# A nanobody against a YdhG-like domain

A tryptophan sits in a loop of the target, a YdhG-like domain-containing protein, beside several strands bearing both polar and hydrophobic side chains. This site is approached here by a 113-residue nanobody. All structures and binding effects are computed, not measured.

Target sequence: MVDKTTDRQAEPRLLSGGNPQIAKGEGDGPVQAYIAAMPGWKSEVGRRLDGLIMRTVPDAHKAVKWNSPLYGMKGDGWFLGIHCFNKYIKVAFFRGAGLKPVPSGESKTAETRYFHIHEEDEIDEAQFTEWVKQASLLPGEKM

Starting nanobody: QVQLQESGGGLVQPGGSLRLSCAASGTISSRKIMGWYRQAPGKERELVASINIFFPDQYAESVEGRFTISRDNVKNTLYLQMNSLKPEDTAMYYCRDYKSDSWGQGTQVTVSS

Co-folded model of the target and the binder:
């Protein structure tokens, strides 16, 4: 369904898999717009992930690109991305193969690994935080 | 610098199919993320489909189930298979390489009885 351009706190369109379509933009604003647009239970999880990332790496630079929130170190590329699917949220660690322990989600690339979050999952925040810390110290993905 | 050339557009009746191609040339630093966009007269250019090595292919809701994006990395060519075409699919279709922020010149698709 193509959404109209009428705006009253307009909700962004959703792409396949329920992924919010958010215009490319730097900084917190576009990321918060994406999080607010995440369907159902995913929005609260998105807020929680954003909070954990920023508390762990306060100097992280964030943006929305390719309809996905990205977190990285200025001048050093991206270490983490978020993308919505119908039944889960995919967290990409672009250098995930270098993390200890290695996140279990395989990808098409040698280095990227995924952490999937389903509605019923309990998020191991300590593990997630440790991955974020490690990832922020590796050379990021320069997309 | 990436140069992009679309082809495969044309006039087709509702319910028909077309396959668009986008040949990339020049020096490309990354083929990691590419997409198809479209622009109907008087409207803004909108995302139709994107392909990304990090995340799954994404589609506009209006084309999901009817269109399929794909690519041949050896030939450096991006494709858009369009099935069950509707009059509202009428637009100029553009190929995009995200890293270089390059666009092709476009190929016209017209769905009319």
């Amino acid at each position: 369904m193509v959404d109209k351009t009428t705006d009253r706190q307009a909700e962004p369109r959703l792409l396949s898999g329920g992924n919010p379509q958010i215009a490319k933009g730097e900084g917190d604003g576009p990321v918060q717009a994406y999080i607010a647009a995440m369907p159902g239970w995913k929005s609260e999880v998105g807020r929680r992930l954003d909070g954990l990332i920023m508390r762990t790496v306060p100097d992280a630079h964030k943006a929305v690109k390719w309809n996905s929130p990205l977190y990285g170190m200025k001048g050093d590329g991206w270490f983490l991305g978020i993308h919505c699917f119908n039944k889960y949220i995919k967290v990409a660690f672009f250098r995930g193969a270098g993390l200890k322990p290695v996140p279990s989600g395989e990808s098409k690339t040698a280095e990227t690994r995924y952490f999937h979050i389903h509605e019923e999952d309990e998020i191991d925040e300590a593990q997630f935080t440790e991955w974020v810390k490690q990832a922020s110290l590796l050379p990021g993905e320069k997309m | 610098q990436v140069q992009l050339q679309e082809s495969g557009g044309g006039l087709v009746q509702p319910g028909g199919s077309l396959r668009l191609s986008c040949a990339a040339s020049g020096t490309i630093s990354s083929r990691k993320i590419m997409g198809w966009y479209r622009q109907a007269p008087g409207k803004e250019r909108e995302l139709v489909a994107s392909i990304n090595i990090f995340f799954p292919d994404q589609y506009a809701e209006s084309v999901e189930g009817r269109f399929t994006i794909s690519r041949d990395n050896v030939k450096n060519t991006l494709y858009l298979q369009m099935n069950s075409l509707k009059p509202e699919d009428t637009a100029m279709y553009y190929c995009r390489d995200y890293k270089s922020d390059s666009w092709g010149q476009g190929t016209q698709v017209t769905v009319s009885s």

Numbering runs sequentially along each chain, not by an antibody scheme. Every mutation is in the binder and is made on the current lead.

## CDR3 and the tryptophan loop

Round 1 introduces Y98F/K99E in CDR3, and modelling suggests essentially unchanged binding, so the starting design remains the lead. F98 rests against the target's tryptophan, W66, as the tyrosine did, which implies that the hydroxyl adds little. K99 lay against target M143, whereas E99 only grazes it and W66.

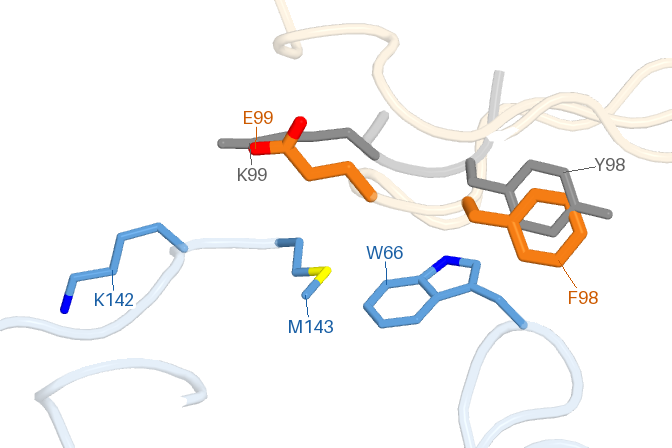
Y98F/K99E near target W66, K142 and M143, with old side chains in gray, new ones in orange and target residues in blue. In every panel, a dashed line is a polar contact in that particular model; the discussion ignores those that don't recur across predictions.

## CDR2 and the target's strands

Round 2 pairs P56Y in CDR2 with K99Q. The mutant looks like an improvement in predicted binding and becomes the lead. Proline touched only target F85, while the larger tyrosine also reaches H83. Q99 has no stable partner, but binder I33 now meets target M143, and binder F55 gains contact with target I82 and a backbone hydrogen bond to K90. Neither mutation can be credited alone.

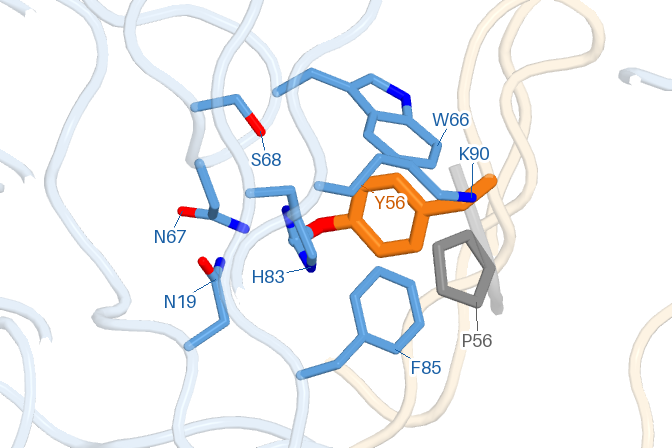
P56Y with target H83, F85 and neighboring residues.

Round 3 tests Q58D in CDR2. Its computed binding is worse than the current lead's, and it is dropped. Glutamine lay against target L15 and H83 and hydrogen-bonded to N67. Aspartate keeps L15 but trades the rest for a hydrogen bond to H83. A longer, neutral amide, able both to donate and to accept hydrogen bonds, probably suits this mixed surface better.

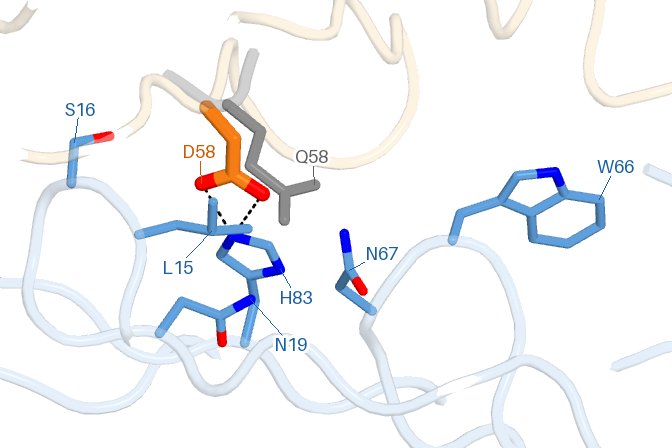
Q58D among target L15, N19, N67 and H83.

The F55G variant of round 4 is predicted to bind far less avidly than the current lead and is discarded. The CDR2 phenylalanine fitted against target S68, G81, I82, H83, K90, A92 and F94, with backbone hydrogen bonds to K90 and Y114. With glycine, no reliable binding arrangement emerges. The ring appears to be an anchor, covering a patch where the small glycine and alanine of the target leave room.

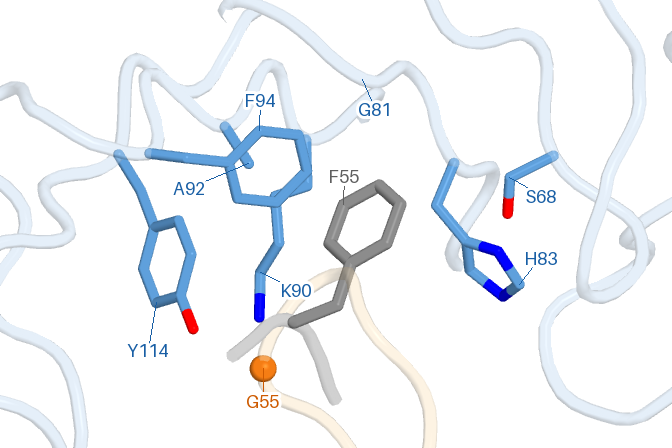
F55G laid onto the earlier design's pose, near target S68, G81, H83, K90 and A92.

In round 5, the modelled interaction loses strength with Y59Q, which is not kept. This CDR2 tyrosine leaned on target S16 and made two hydrogen bonds to it through its backbone. Glutamine merely brushes L15 and S16, and the contacts of binder L47 with target L15 and binder Q58 with target H83 also disappear. The ring may hold this stretch of backbone in place.

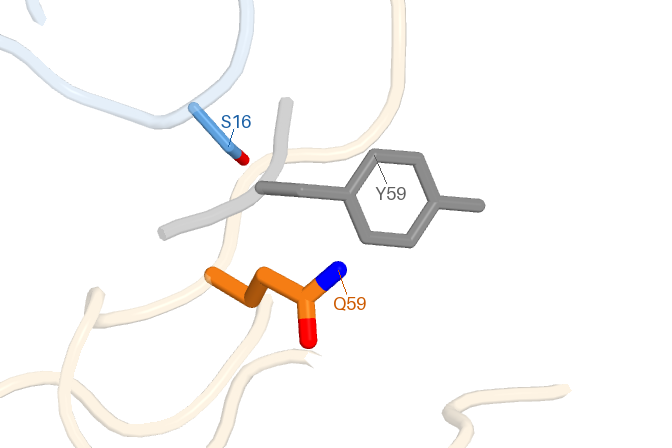
Y59Q beside target S16.

With F54M/D57A, both in CDR2, in round 6, binding is expected to decrease sharply, and the lead stands. F54 nestled among target F94, T109, E141 and M143, and D57 formed a salt bridge with target K108. The variant cannot be placed on the target with confidence. Losing either the flat ring or the charge pair could be responsible.

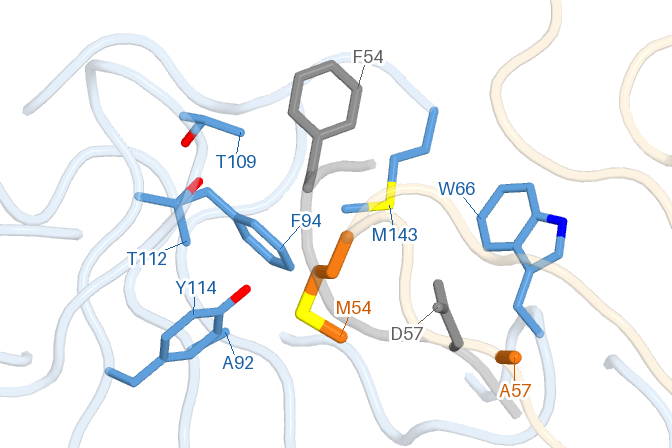
F54M/D57A near target F94, T109, T112 and M143.

Round 7 makes Y56G, and the calculation suggests much better binding, so this becomes the lead. Tyrosine lay on target H83 and F85, while glycine has no lasting contact. Binder Q58 gains a hydrogen bond to the backbone of target S16, but the I33 contact and F55 hydrogen bond gained in round 2 are lost, and binder R96 approaches the like-charged target K24. The contacts do not explain so large a gain. Glycine may permit a CDR2 backbone shape that neither proline nor tyrosine adopts easily.

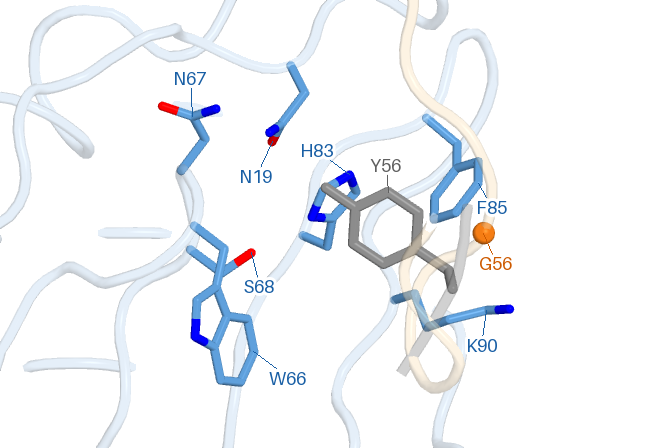
Y56G with target H83, F85 and neighboring residues.

## The tryptophan and the C-terminal patch

The Y98L mutant of round 8 looks like a step forward in predicted binding and is carried on as the lead. By this stage Y98 no longer holds a steady contact, whereas leucine settles against target W66. Tyrosine and phenylalanine both reached W66 in earlier designs, so the advantage may be a compact hydrophobic side chain fitting the present arrangement better.

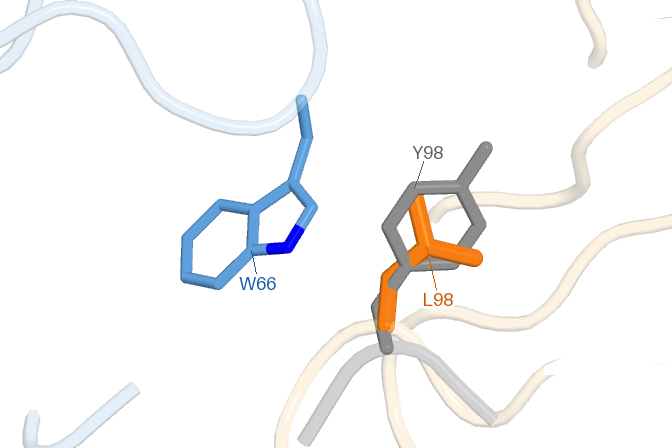
Y98L beside target W66.

Round 9 combines K32R in CDR1 with F54S. Computed binding is far worse, and both are set aside. K32 formed a salt bridge with target E141, but arginine lies on W66 instead. F54 touched target F94, T112, E141 and M143; serine retains only F94 and the backbone hydrogen bond to Y114. The binder shifts, and its Q58 leaves target L15, N19 and H83. Either mutation could have loosened the hold near the target's C-terminus.

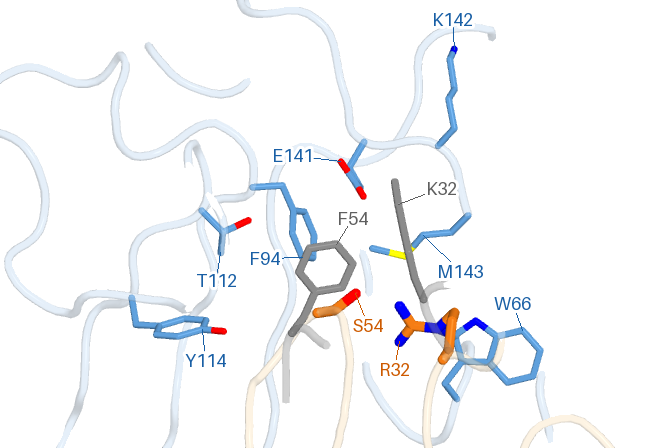
K32R/F54S near target W66, F94, E141 and M143.

## The center of the interface

The F54D/F55Q variant of round 10 is predicted to bind much less avidly than the current lead, which is retained. Together the two rings covered the target from S68 and H83 across to F94 and M143, and without them no credible complex is found. Polar replacements are presumably costly to bury here, and aspartate may also be repelled by target E141.

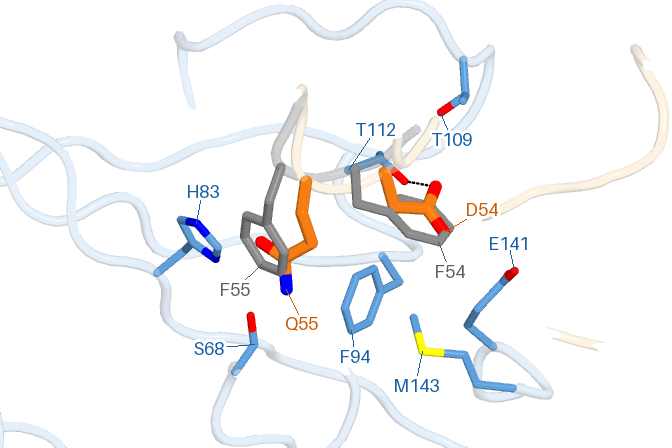
F54D/F55Q near target S68, H83, F94, E141 and M143.

In round 11, F55I/R96D greatly weakens the modelled interaction and is rejected. Isoleucine touches target H83 and F85 and hydrogen-bonds to K90 through its backbone, but abandons S68, G81, I82 and A92. In CDR3, R96 had no regular partner, while D96 forms a salt bridge with target K4. The binder moves, and further new salt bridges do not compensate. A branched side chain may be a poor substitute for the flat ring, although the aspartate could also have drawn the binder out of position.

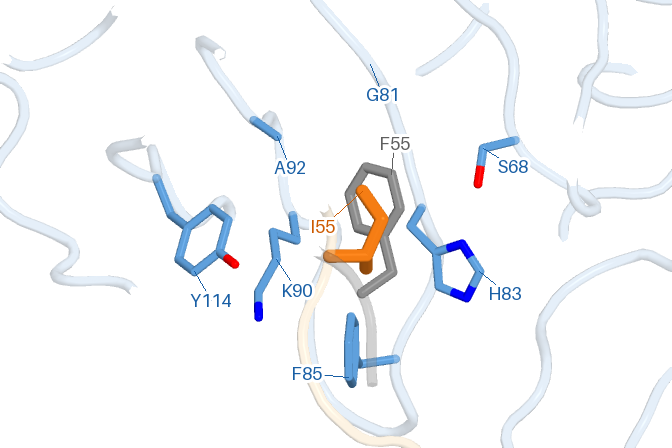
F55I near target S68, G81, H83, F85, K90 and A92.

Once N52L is introduced into CDR2 in round 12, binding is expected to fall steeply, and the lead is unchanged. Asparagine scarcely reached target W66, and leucine presses against it. However, binder K32 loses its salt bridge to target E141, and binder F54 loses target T112. The added hydrophobic contact seems to come at the expense of its neighbors' fit.

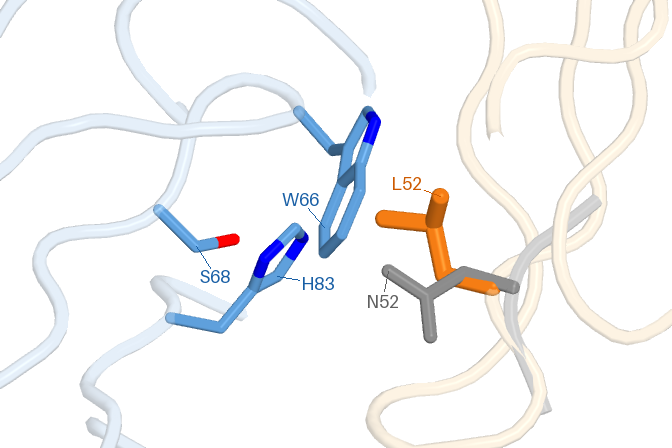
N52L beside target W66, S68 and H83.

## The polar and hydrophobic edges of the site

Round 13 tests F54H, and modelling suggests about the same binding, so the lead stays. Like phenylalanine, histidine contacts target F94, E141 and M143 and keeps the backbone hydrogen bond to Y114. It hydrogen-bonds to T112 and E141 as well. These bonds may just offset the cost of burying a more polar ring.

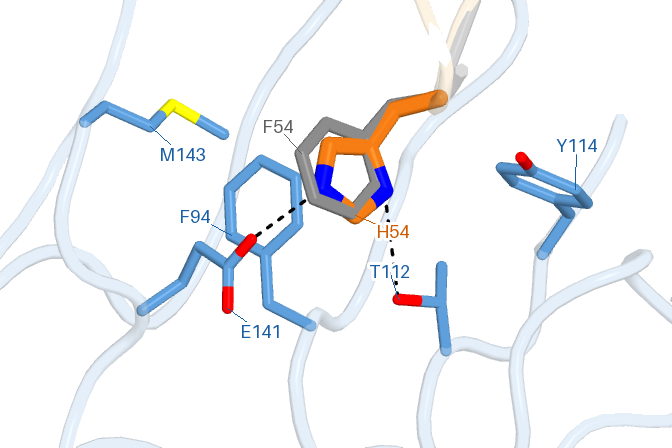
F54H among target F94, T112, Y114, E141 and M143.

The Q58E mutant of round 14 looks like a step backward in predicted binding and is not adopted. Glutamine lay against target L15 and H83 and hydrogen-bonded to N19. Glutamate instead hydrogen-bonds to H83 and touches F85, while binder F54 loses target T112. Since glutamate matches glutamine in length yet falls behind as aspartate did, the acidic group is the likelier problem.

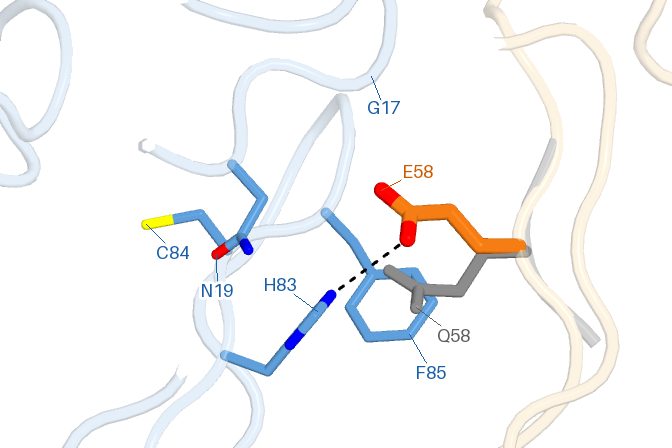
Q58E near target N19, H83 and F85, with the old binder laid onto the new pose.

Round 15 brings together F54W/R96S. Its computed binding is roughly equivalent to the current lead's, and the lead is kept. Tryptophan preserves the contacts with target F94, T112, E141, M143 and Y114 and adds a hydrogen bond to T112. Neither arginine nor serine at binder position 96 engages the target steadily. The patch around F94 thus appears to accommodate a larger ring without rewarding it.

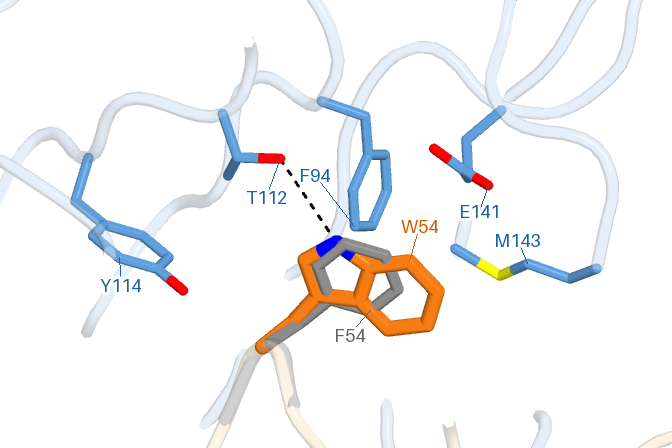
F54W among target F94, T112, Y114, E141 and M143.

## What the target favors

The best design is the round 8 lead, which carries P56G/Y98L/K99Q relative to the start. It is predicted to bind far better than the starting nanobody, with a confidently modelled interface.

Final nanobody: QVQLQESGGGLVQPGGSLRLSCAASGTISSRKIMGWYRQAPGKERELVASINIFFGDQYAESVEGRFTISRDNVKNTLYLQMNSLKPEDTAMYYCRDLQSDSWGQGTQVTVSS

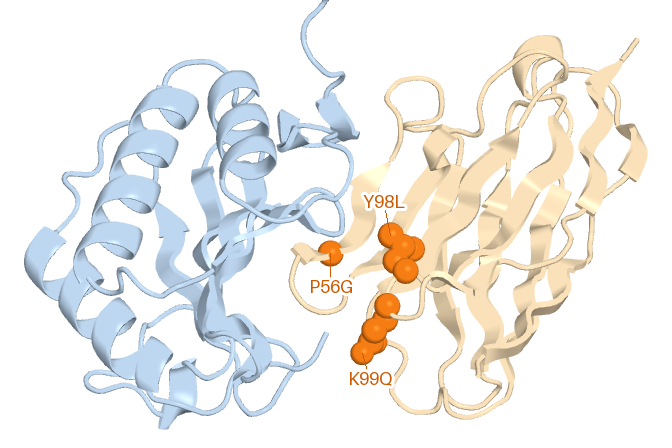
The final complex, with the target in pale blue, the binder in pale orange and side chains that differ from the start as orange spheres.

The predictions favor an interface built on two adjacent CDR2 rings. Position 55 does best as phenylalanine, spread over target S68, G81, I82, H83, K90 and A92. Position 54, facing target F94 and M143, accepts phenylalanine, histidine or, alongside R96S, tryptophan. Every variant with a non-aromatic residue at either position fares far worse, although only F55G was tested alone.

Around this core, the models favor glycine at 56, neutral glutamine at 58 near target L15, N19 and H83, and tyrosine at 59 against target S16. Leucine at 98 joins binder I33 on target W66, and binder K32 pairs with target E141. The changes to avoid are removing the rings, placing an acid at 58, swapping Y59 for glutamine and putting leucine at 52. An extra contact is predicted to be a poor bargain when it displaces these anchors.